Designing a minibinder against HisIE

A tryptophan that follows a valine and a glycine along a strand is the landmark of this site on the histidine biosynthesis bifunctional protein HisIE from Nocardioidaceae. The site also includes a second tryptophan, polar loops and a cluster of aspartates.

Target sequence: MGGPATSGHPGGRGGAGVTGGLDPAVAARLKHDAAGLVTVVVQDASSRAVRMVGWMDDEALERTLTTGLVTFWSRSRRTVWVKGETSGNRLLVREVRLDCDGDTVLVLADARGPTCHTGADSCFDGPPLDTTGEQG

The binder has 65 residues, with a long N-terminal loop followed by two helices and the loop that connects them.

Starting binder sequence: MSLPPPYGFMDPDYMIALLEEALEELERGLFDGDFTPEEREENIELVKKLLRRWRRRRERRARSS

Backbone model:
Amino acid sequence: MGGPATSGHPGGRGGAGVTGGLDPAVAARLKHDAAGLVTVVVQDASSRAVRMVGWMDDEALERTLTTGLVTFWSRSRRTVWVKGETSGNRLLVREVRLDCDGDTVLVLADARGPTCHTGADSCFDGPPLDTTGEQG
Amino acid sequence: MSLPPPYGFMDPDYMIALLEEALEELERGLFDGDFTPEEREENIELVKKLLRRWRRRRERRARSS
Repeated sequence: MGGPATSGHPGGRGGAGVTGGLDPAVAARLKHDAAGLVTVVVQDASSRAVRMVGWMDDEALERTLTTGLVTFWSRSRRTVWVKGETSGNRLLVREVRLDCDGDTVLVLADARGPTCHTGADSCFDGPPLDTTGEQG
Repeated sequence: MSLPPPYGFMDPDYMIALLEEALEELERGLFDGDFTPEEREENIELVKKLLRRWRRRRERRARSS
């Protein structure tokens, strides 16, 4: 919680989004493929391990930036989906980077899942003894 | 709102290594969670395409420099 410490703050604060929809300055930097999608690699911000690979359209990227929850586009379901909304293994955005060609988005995220959130080795403090109790 | 960087430089060698790791983990099912088996297969194909793209990009940049 250090950086985004605000519980609705990752994009939830006053709907920082003005009208909804992806910020045109961000959208102008994207190089979409023929299906209107960009590719995304999500990397754990601490361990640097890859946590997910997928696709985003403009709506999914906008939701990722405004909510702080990594949101993908599912080609087979033809809808956006939040990583972990079924499994509970969420990816909380810490940083988003766009490669210089604009067709790959790199997201640095903290993995928060039922096992990690229950105070596994990194989350052993369950309740926030020190705010973001990652005992690492 | 923390804006994304304007042009995040991404070292092609770094991206290739990251994507190679991703491919291995996808093939082993380590990214499970919300994927159906078909979605995982789609992502395996995606990573393979990305690897070819970034490898070509590295070669092209080496020639252009």

All structures and effects described here come from a structure prediction model, and no binding was measured. Substitutions are always in the binder. Each mutant is built from and compared with the incumbent, the best design so far.

1. What happens with L18M in helix 1 and L46E in helix 2? Prediction: The mutant scores below the starting design, which stays. Leu46 lies against target Val53, Gly54 and Trp55, while Glu46 hydrogen bonds to target Thr39 and Trp55. Met18 trades the leucine's contacts with target Val41, Gln43 and Val50 for Arg48, and the binder shifts. The new hydrogen bonds may not repay the lost nonpolar packing, though either substitution could be responsible.

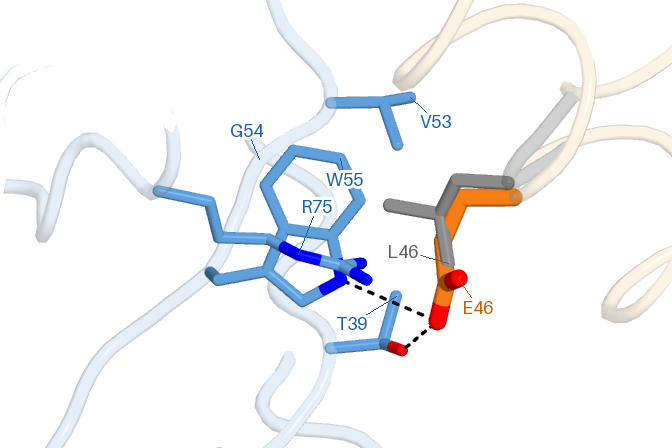
L46E near target Thr39, Val53, Gly54 and Trp55, with the old side chain gray, the new one orange and the target's residues blue. These views use one predicted model apiece and draw its polar contacts as dashes; the discussion ignores those that don't recur across predictions.

2. How does G33E, in the connecting loop, affect binding? Prediction: It is expected to enhance affinity and is carried forward. Gly33 only grazes target Ser87, whereas Glu33 rests against it and hydrogen bonds to target Asn89. A longer polar side chain probably helps by reaching this polar loop. Elsewhere, binder Glu21 gains a hydrogen bond to the backbone of target Val50.

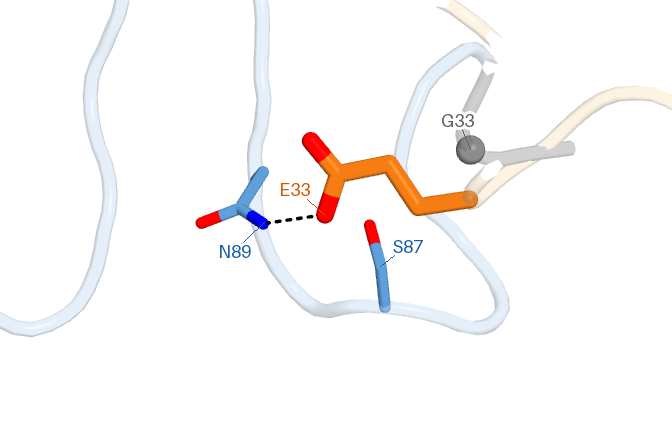
G33E beside target Ser87 and Asn89.

3. What follows from E25M in helix 1 and E39L in helix 2? Prediction: The pair is predicted to weaken binding and is dropped. Binder position 25 only brushes target Val50 either way. Leu39 meets target Trp81 but cannot keep the glutamate's hydrogen bond to target Ser74, a plausible cost. The binder's N-terminal loop also loses contacts.

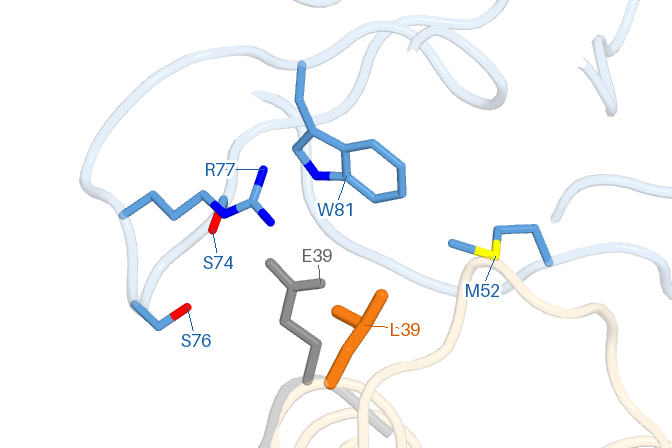
E39L among target Ser74, Ser76, Arg77 and Trp81.

4. How do N43I and R57H, both in helix 2, fare? Prediction: This mutant scores far below the incumbent. Ile43 gains contact with target Met52 and Val53, but His57 loses the arginine's salt bridges to target Asp101 and Asp103, and the pose moves. Histidine is shorter and mostly neutral, so it probably suits this acidic patch poorly, although its effect is not isolated.

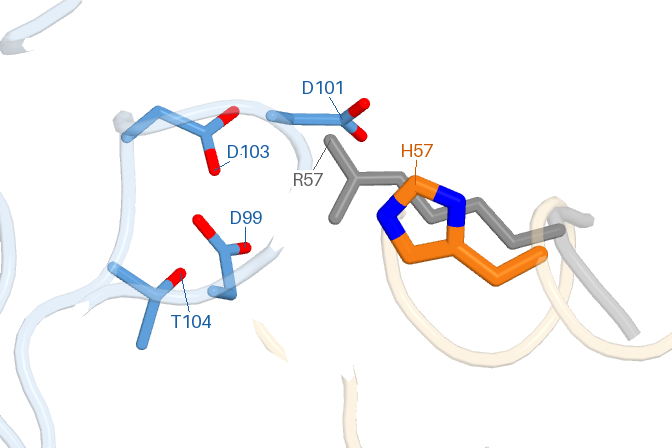
R57H facing target Asp99, Asp101 and Asp103.

5. What do N43H and V47A do in helix 2? Prediction: Together they are predicted to strengthen binding, and both are kept. Where Asn43 hardly reaches the target, His43 hydrogen bonds to the backbone of target Val53 and leans on Trp55. Ala47 gives up the valine's contact with target Val53. A ring that can both pack and hydrogen bond may outweigh that loss, but the credit belongs to the pair.

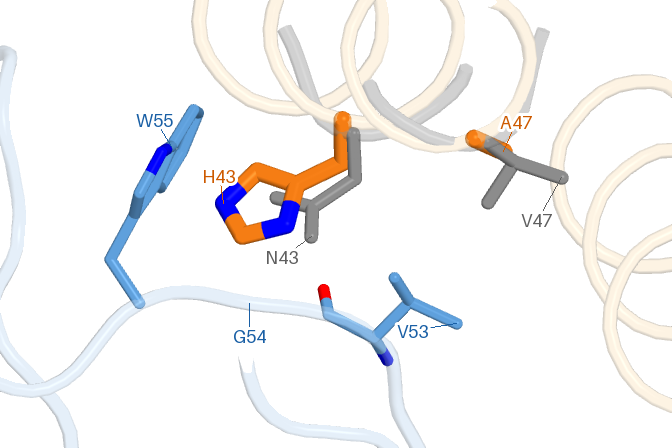
N43H and V47A along target Val53, Gly54 and Trp55.

6. What is the effect of S2G and M10G in the N-terminal loop? Prediction: Affinity is expected to fall sharply, so the incumbent stays. Binder position 2 has no lasting contact before or after. Met10 nestles against target Arg97, Leu98, Asp99 and Leu106, whereas Gly10 merely skims Asp99. Binder Phe9 picks up some of this surface, apparently without making up for the methionine.

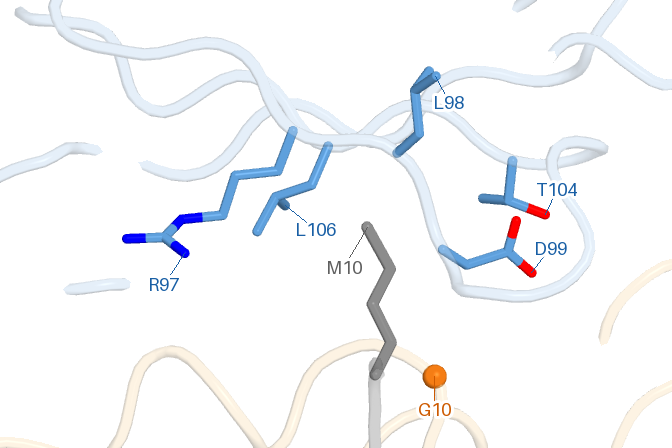
M10G beside target Arg97, Leu98, Asp99 and Leu106.

7. What comes of D34E in the connecting loop? Prediction: It scores about level with the incumbent and is not adopted. Asp34 touches target Trp81 and forms a salt bridge with Lys83. Glu34 instead hydrogen bonds to target Ser87 and the backbone of Gly84. The longer acid seems to exchange one set of contacts for another of similar worth.

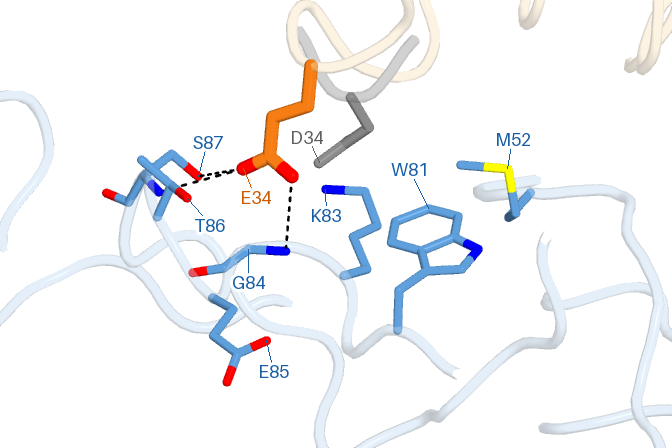
D34E with target Trp81, Lys83, Gly84 and Ser87.

8. How does F9Q in the N-terminal loop combine with L50F in helix 2? Prediction: The combination is predicted to weaken binding greatly and is discarded. Gln9 loses a faint contact with target Cys100, and Phe50 sits on target Thr39 as the leucine does. Binder Met10 parts from target Leu106, and binder Glu33 from target Asn89. These modest changes do not readily explain so large a drop.

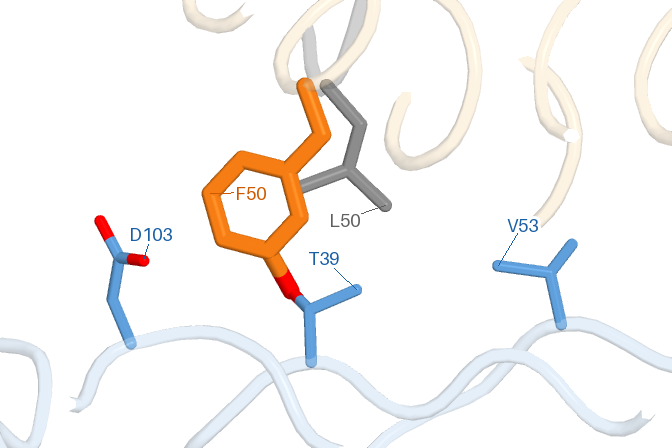
L50F near target Thr39, Val53 and Asp103.

9. What if helix 2 carries L46A, L50F and R57M? Prediction: The mutant scores far below the incumbent. Ala46 keeps the leucine's neighbors, and Phe50 extends from target Thr39 to Val41, Val53 and Thr104. Met57 loses the salt bridges to target Asp99, Asp101 and Asp103, and the binder shifts. The missing charge is a likely contributor, as in mutant 4, but the altered side chain sizes may also matter.

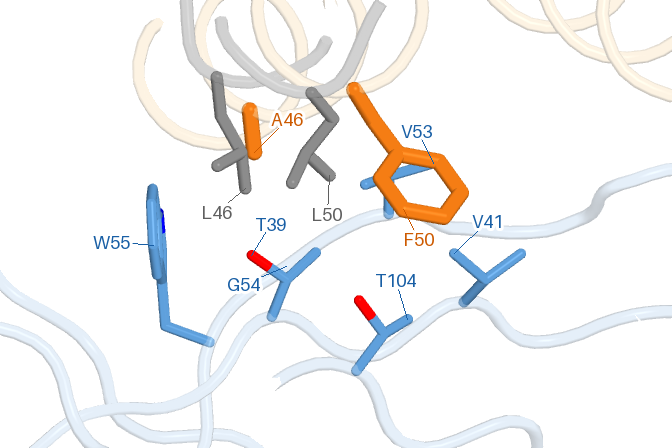
L46A and L50F over target Thr39, Val41, Val53 and Trp55.

10. What does L50P do alone? Prediction: It is expected to reduce affinity, so Leu50 remains. Pro50 still touches target Thr39, but contacts rearrange elsewhere: binder Leu46 leaves target Val53, and binder Glu33 loses its salt bridge to target Lys83. Proline lacks the backbone NH that a helix uses for hydrogen bonding, so it may distort helix 2.

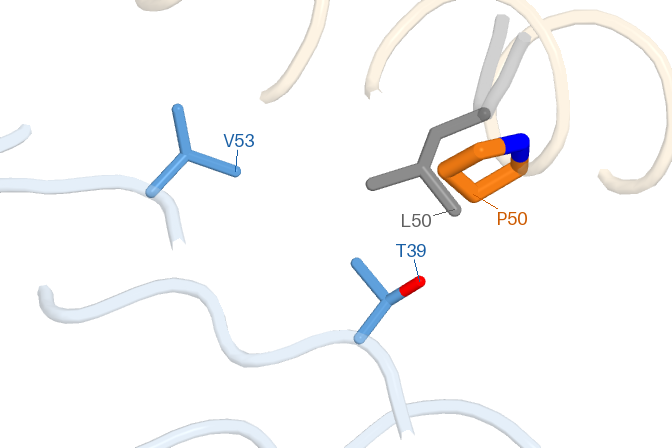
L50P next to target Thr39 and Val53.

11. Where do P4I in the N-terminal loop and E21L in helix 1 leave the design? Prediction: Expected affinity is essentially unchanged, and neither is kept. Binder position 4 moves from target Glu95 and Arg97 to Asp23 and Val26. Leu21 loses the glutamate's hydrogen bond to the backbone of target Val50. The effects may cancel, or both may be small.

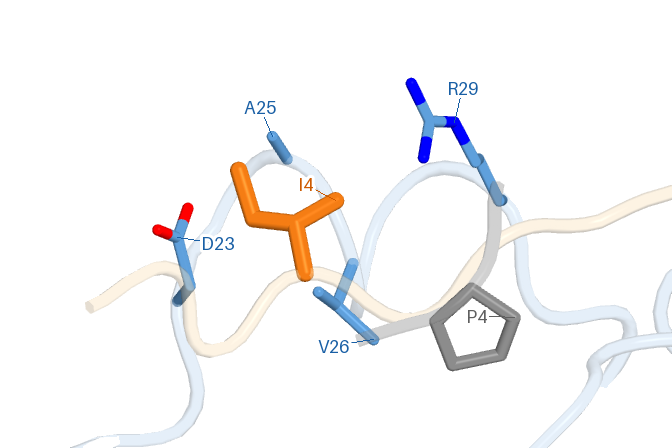
P4I near target Asp23, Val26 and Arg29, with the old binder laid onto the new pose.

12. How does L46F fare by itself? Prediction: It is predicted to weaken binding substantially, and Leu46 stays. Phe46 keeps target Val53, Gly54 and Trp55 as neighbors and adds Thr39, while binder Glu21 loses its hydrogen bond to the backbone of target Val50. The rigid ring may disturb how the helices sit, so touching more residues need not mean a better fit.

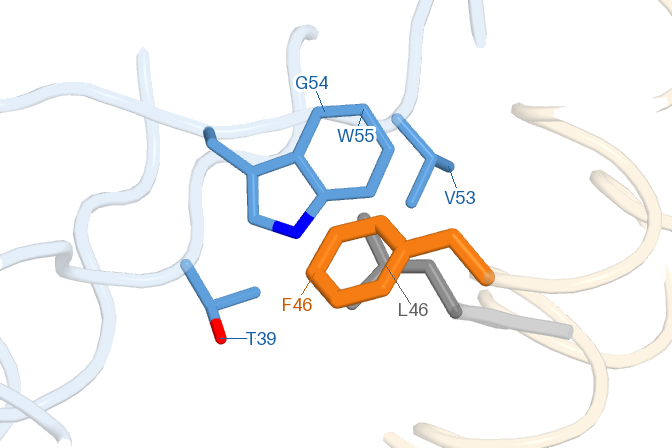
L46F against target Thr39, Val53, Gly54 and Trp55.

13. What happens when M10G and L46E come together? Prediction: The result scores far below the incumbent. Gly10 again gives up the methionine's packing around target Leu98 and Leu106. Glu46 again hydrogen bonds to target Thr39 and Trp55, this time leaving both Val53 and Gly54. Lost nonpolar contact is a reasonable explanation, although neither substitution has been tested alone.

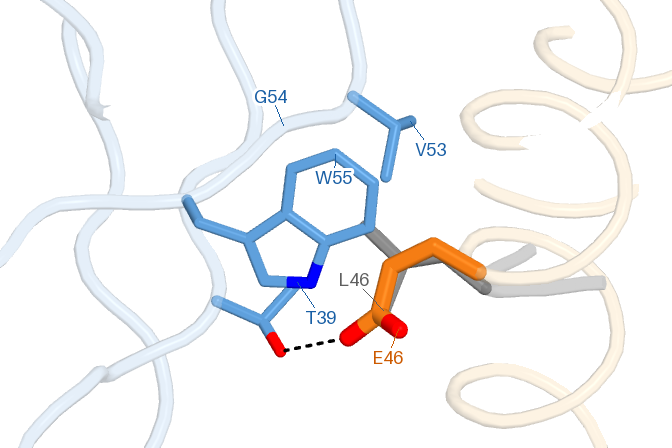
L46E beside target Thr39, Val53, Gly54 and Trp55.

14. What results from Y14W in helix 1 with E42L and H43E in helix 2? Prediction: They are expected to reduce affinity greatly, and none is retained. Trp14 touches target Gln43 without the tyrosine's hydrogen bond, and Leu42 meets target Ser76. Glu43 loses the histidine's bond to the backbone of target Val53 and its contact with Trp55. The pose shifts, perhaps because those directional bonds help to position the helices.

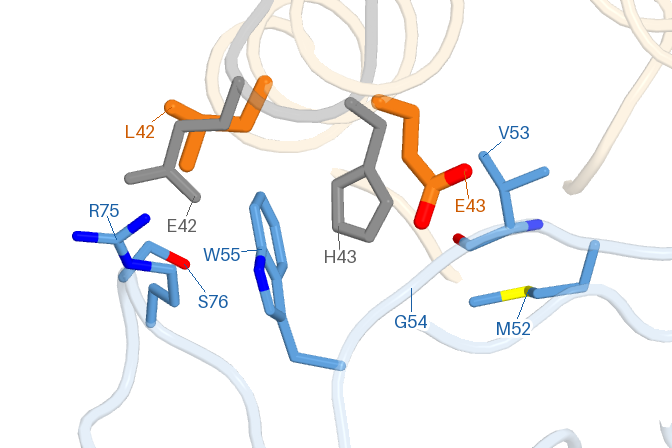
H43E and E42L near target Val53, Trp55, Arg75 and Ser76.

15. How do the loop substitutions P4V and F31L affect the design? Prediction: The mutant scores above the incumbent and replaces it. Binder position 4 leaves target Glu95 and Arg97 for Val26, and binder Leu3 reaches target Thr66. Leu31 keeps target Val50 and Arg51 but not Met52, while binder Asp34 loses target Trp81 and Lys83. A better seated N-terminus may contribute, but Ile4 also reaches target Val26 in mutant 11 with no net gain, so the cause is uncertain.

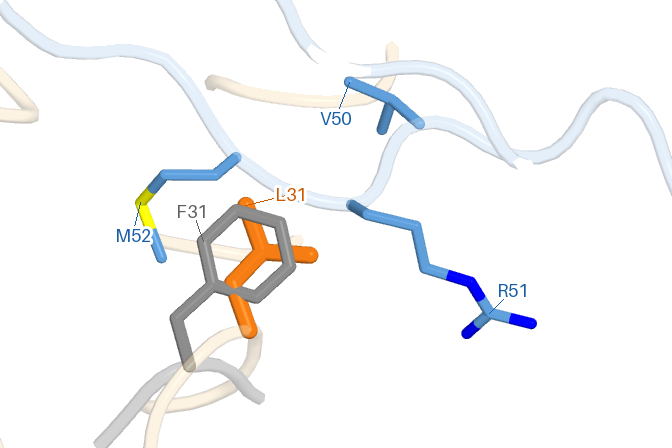
F31L alongside target Val50, Arg51 and Met52.

16. What about E25K in helix 1, F35L in the connecting loop and S65Q at the C-terminus? Prediction: The set is predicted to strengthen binding and is carried forward. Unlike Glu25, Lys25 lies along target Val50 and hydrogen bonds to its backbone. Leu35 keeps target Trp81 but releases Met52, and binder position 65 stays free. Lysine can donate to a backbone carbonyl, as a charged glutamate cannot, which is a plausible but unisolated source of the gain.

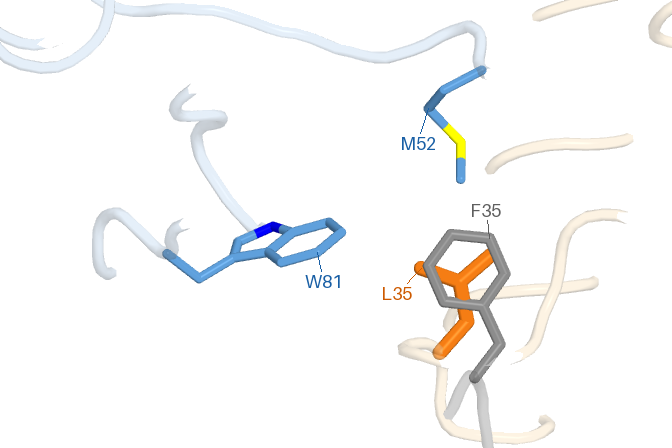
F35L with target Met52 and Trp81.

17. What do G8P and L30E in the loops do alongside R57K in helix 2? Prediction: The mutant scores about even with the incumbent, which stays. Lys57 preserves the salt bridges to target Asp99, Asp101 and Asp103, and binder position 30 remains off the interface. Pro8 loses the glycine's backbone hydrogen bonds to target Leu98 and Cys100. New contacts, including a hydrogen bond from binder Trp54 to target Thr104, may compensate.

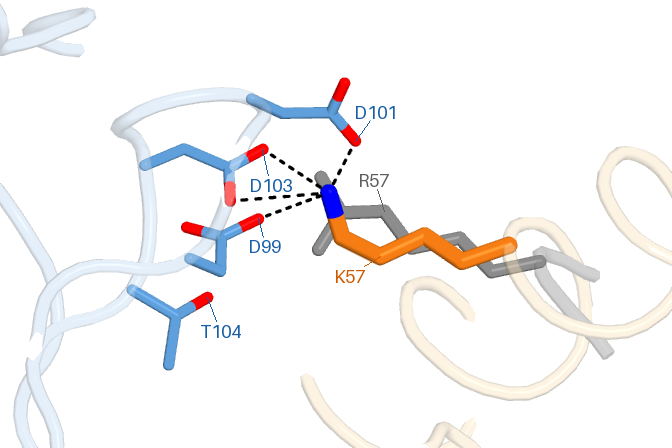
R57K opposite target Asp99, Asp101, Asp103 and Thr104.

18. How do L31Q and E33A in the connecting loop fare with L46M in helix 2? Prediction: They are expected to reduce affinity and are set aside. Gln31 loses target Arg51, and Ala33 forfeits the salt bridge to target Lys83 and the hydrogen bond to Asn89. Met46 keeps the leucine's partners and adds target Thr39. Mutant 2 suggests that removing Glu33 accounts for part of the cost.

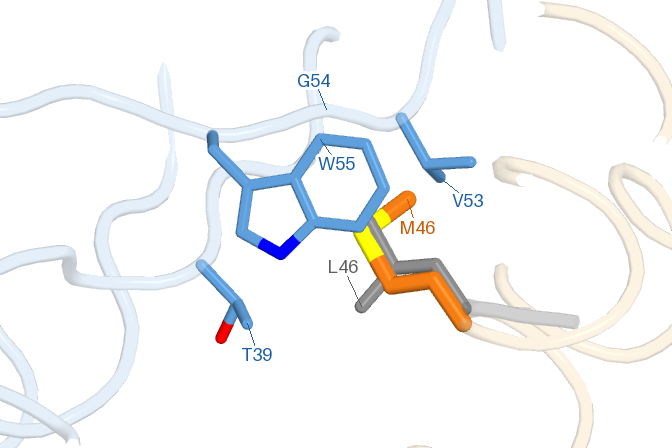
L46M over target Thr39, Val53, Gly54 and Trp55.

19. What is the effect of L19I in helix 1 with R57K? Prediction: No appreciable change in affinity is expected, and the incumbent stands. Binder position 19 only grazes target Val41 with either side chain. Lys57 again pairs with target Asp99, Asp101 and Asp103, suggesting that a long, positive side chain matters more here than arginine's particular shape.

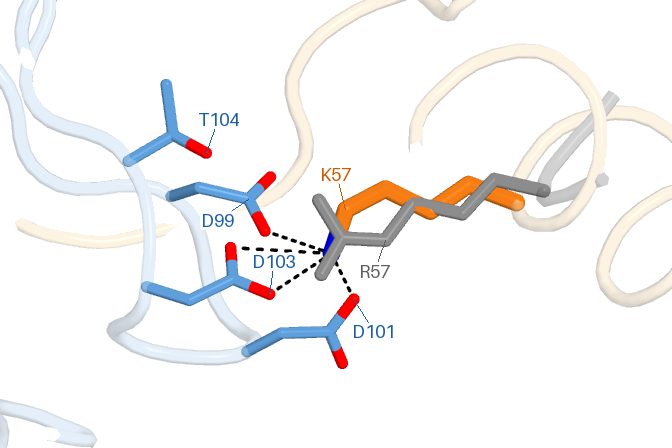
R57K beside target Asp99, Asp101 and Asp103.

The best design overall is mutant 16, which carries P4V, E25K, F31L, G33E, F35L, N43H, V47A and S65Q. It scores far above the starting design, and its interface is predicted with confidence.

Final binder sequence: MSLVPPYGFMDPDYMIALLEEALEKLERGLLDEDLTPEEREEHIELAKKLLRRWRRRRERRARSQ

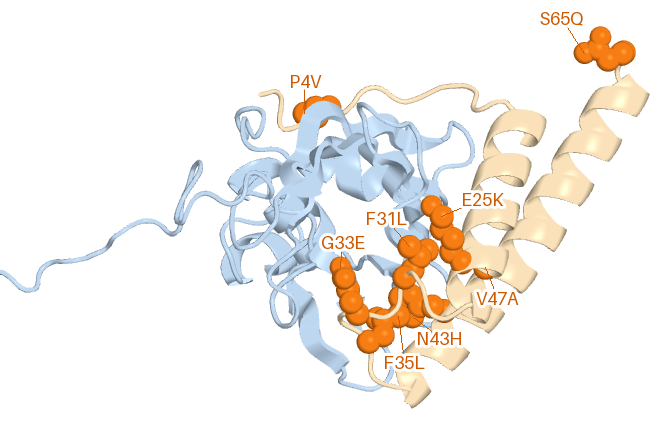
The whole final complex, with the target pale blue, the binder pale orange and the side chains that differ from the start as orange spheres.

For this target, the predictions favor a nonpolar center with polar and charged contacts around it. Binder Leu46 covers target Val53, Gly54 and Trp55, binder Leu50 rests on target Thr39, and binder Leu18 meets target Val41. Nearby, binder His43 offers a ring to target Trp55 and a hydrogen bond to the strand's backbone, while binder Tyr14 bonds to target Gln43. In the N-terminal loop, the favored designs keep the long nonpolar side chain of Met10 against target Leu98 and Leu106.

At the edges, the predictions favor arginine or lysine at binder position 57 for the target's aspartate cluster, and glutamate at position 33 for target Lys83, Ser87 and Asn89, the only gain traced to a single substitution. Either acid serves at binder position 34. With less certainty, they favor binder Glu39 near target Ser74 and binder Lys25 at the backbone of target Val50.

The clearest things to avoid in the binder are phenylalanine at position 46 and proline at 50. Mutants with several substitutions also argue against glutamate at 46, phenylalanine at 50, glycine at 10 and loss of the positive charge at 57.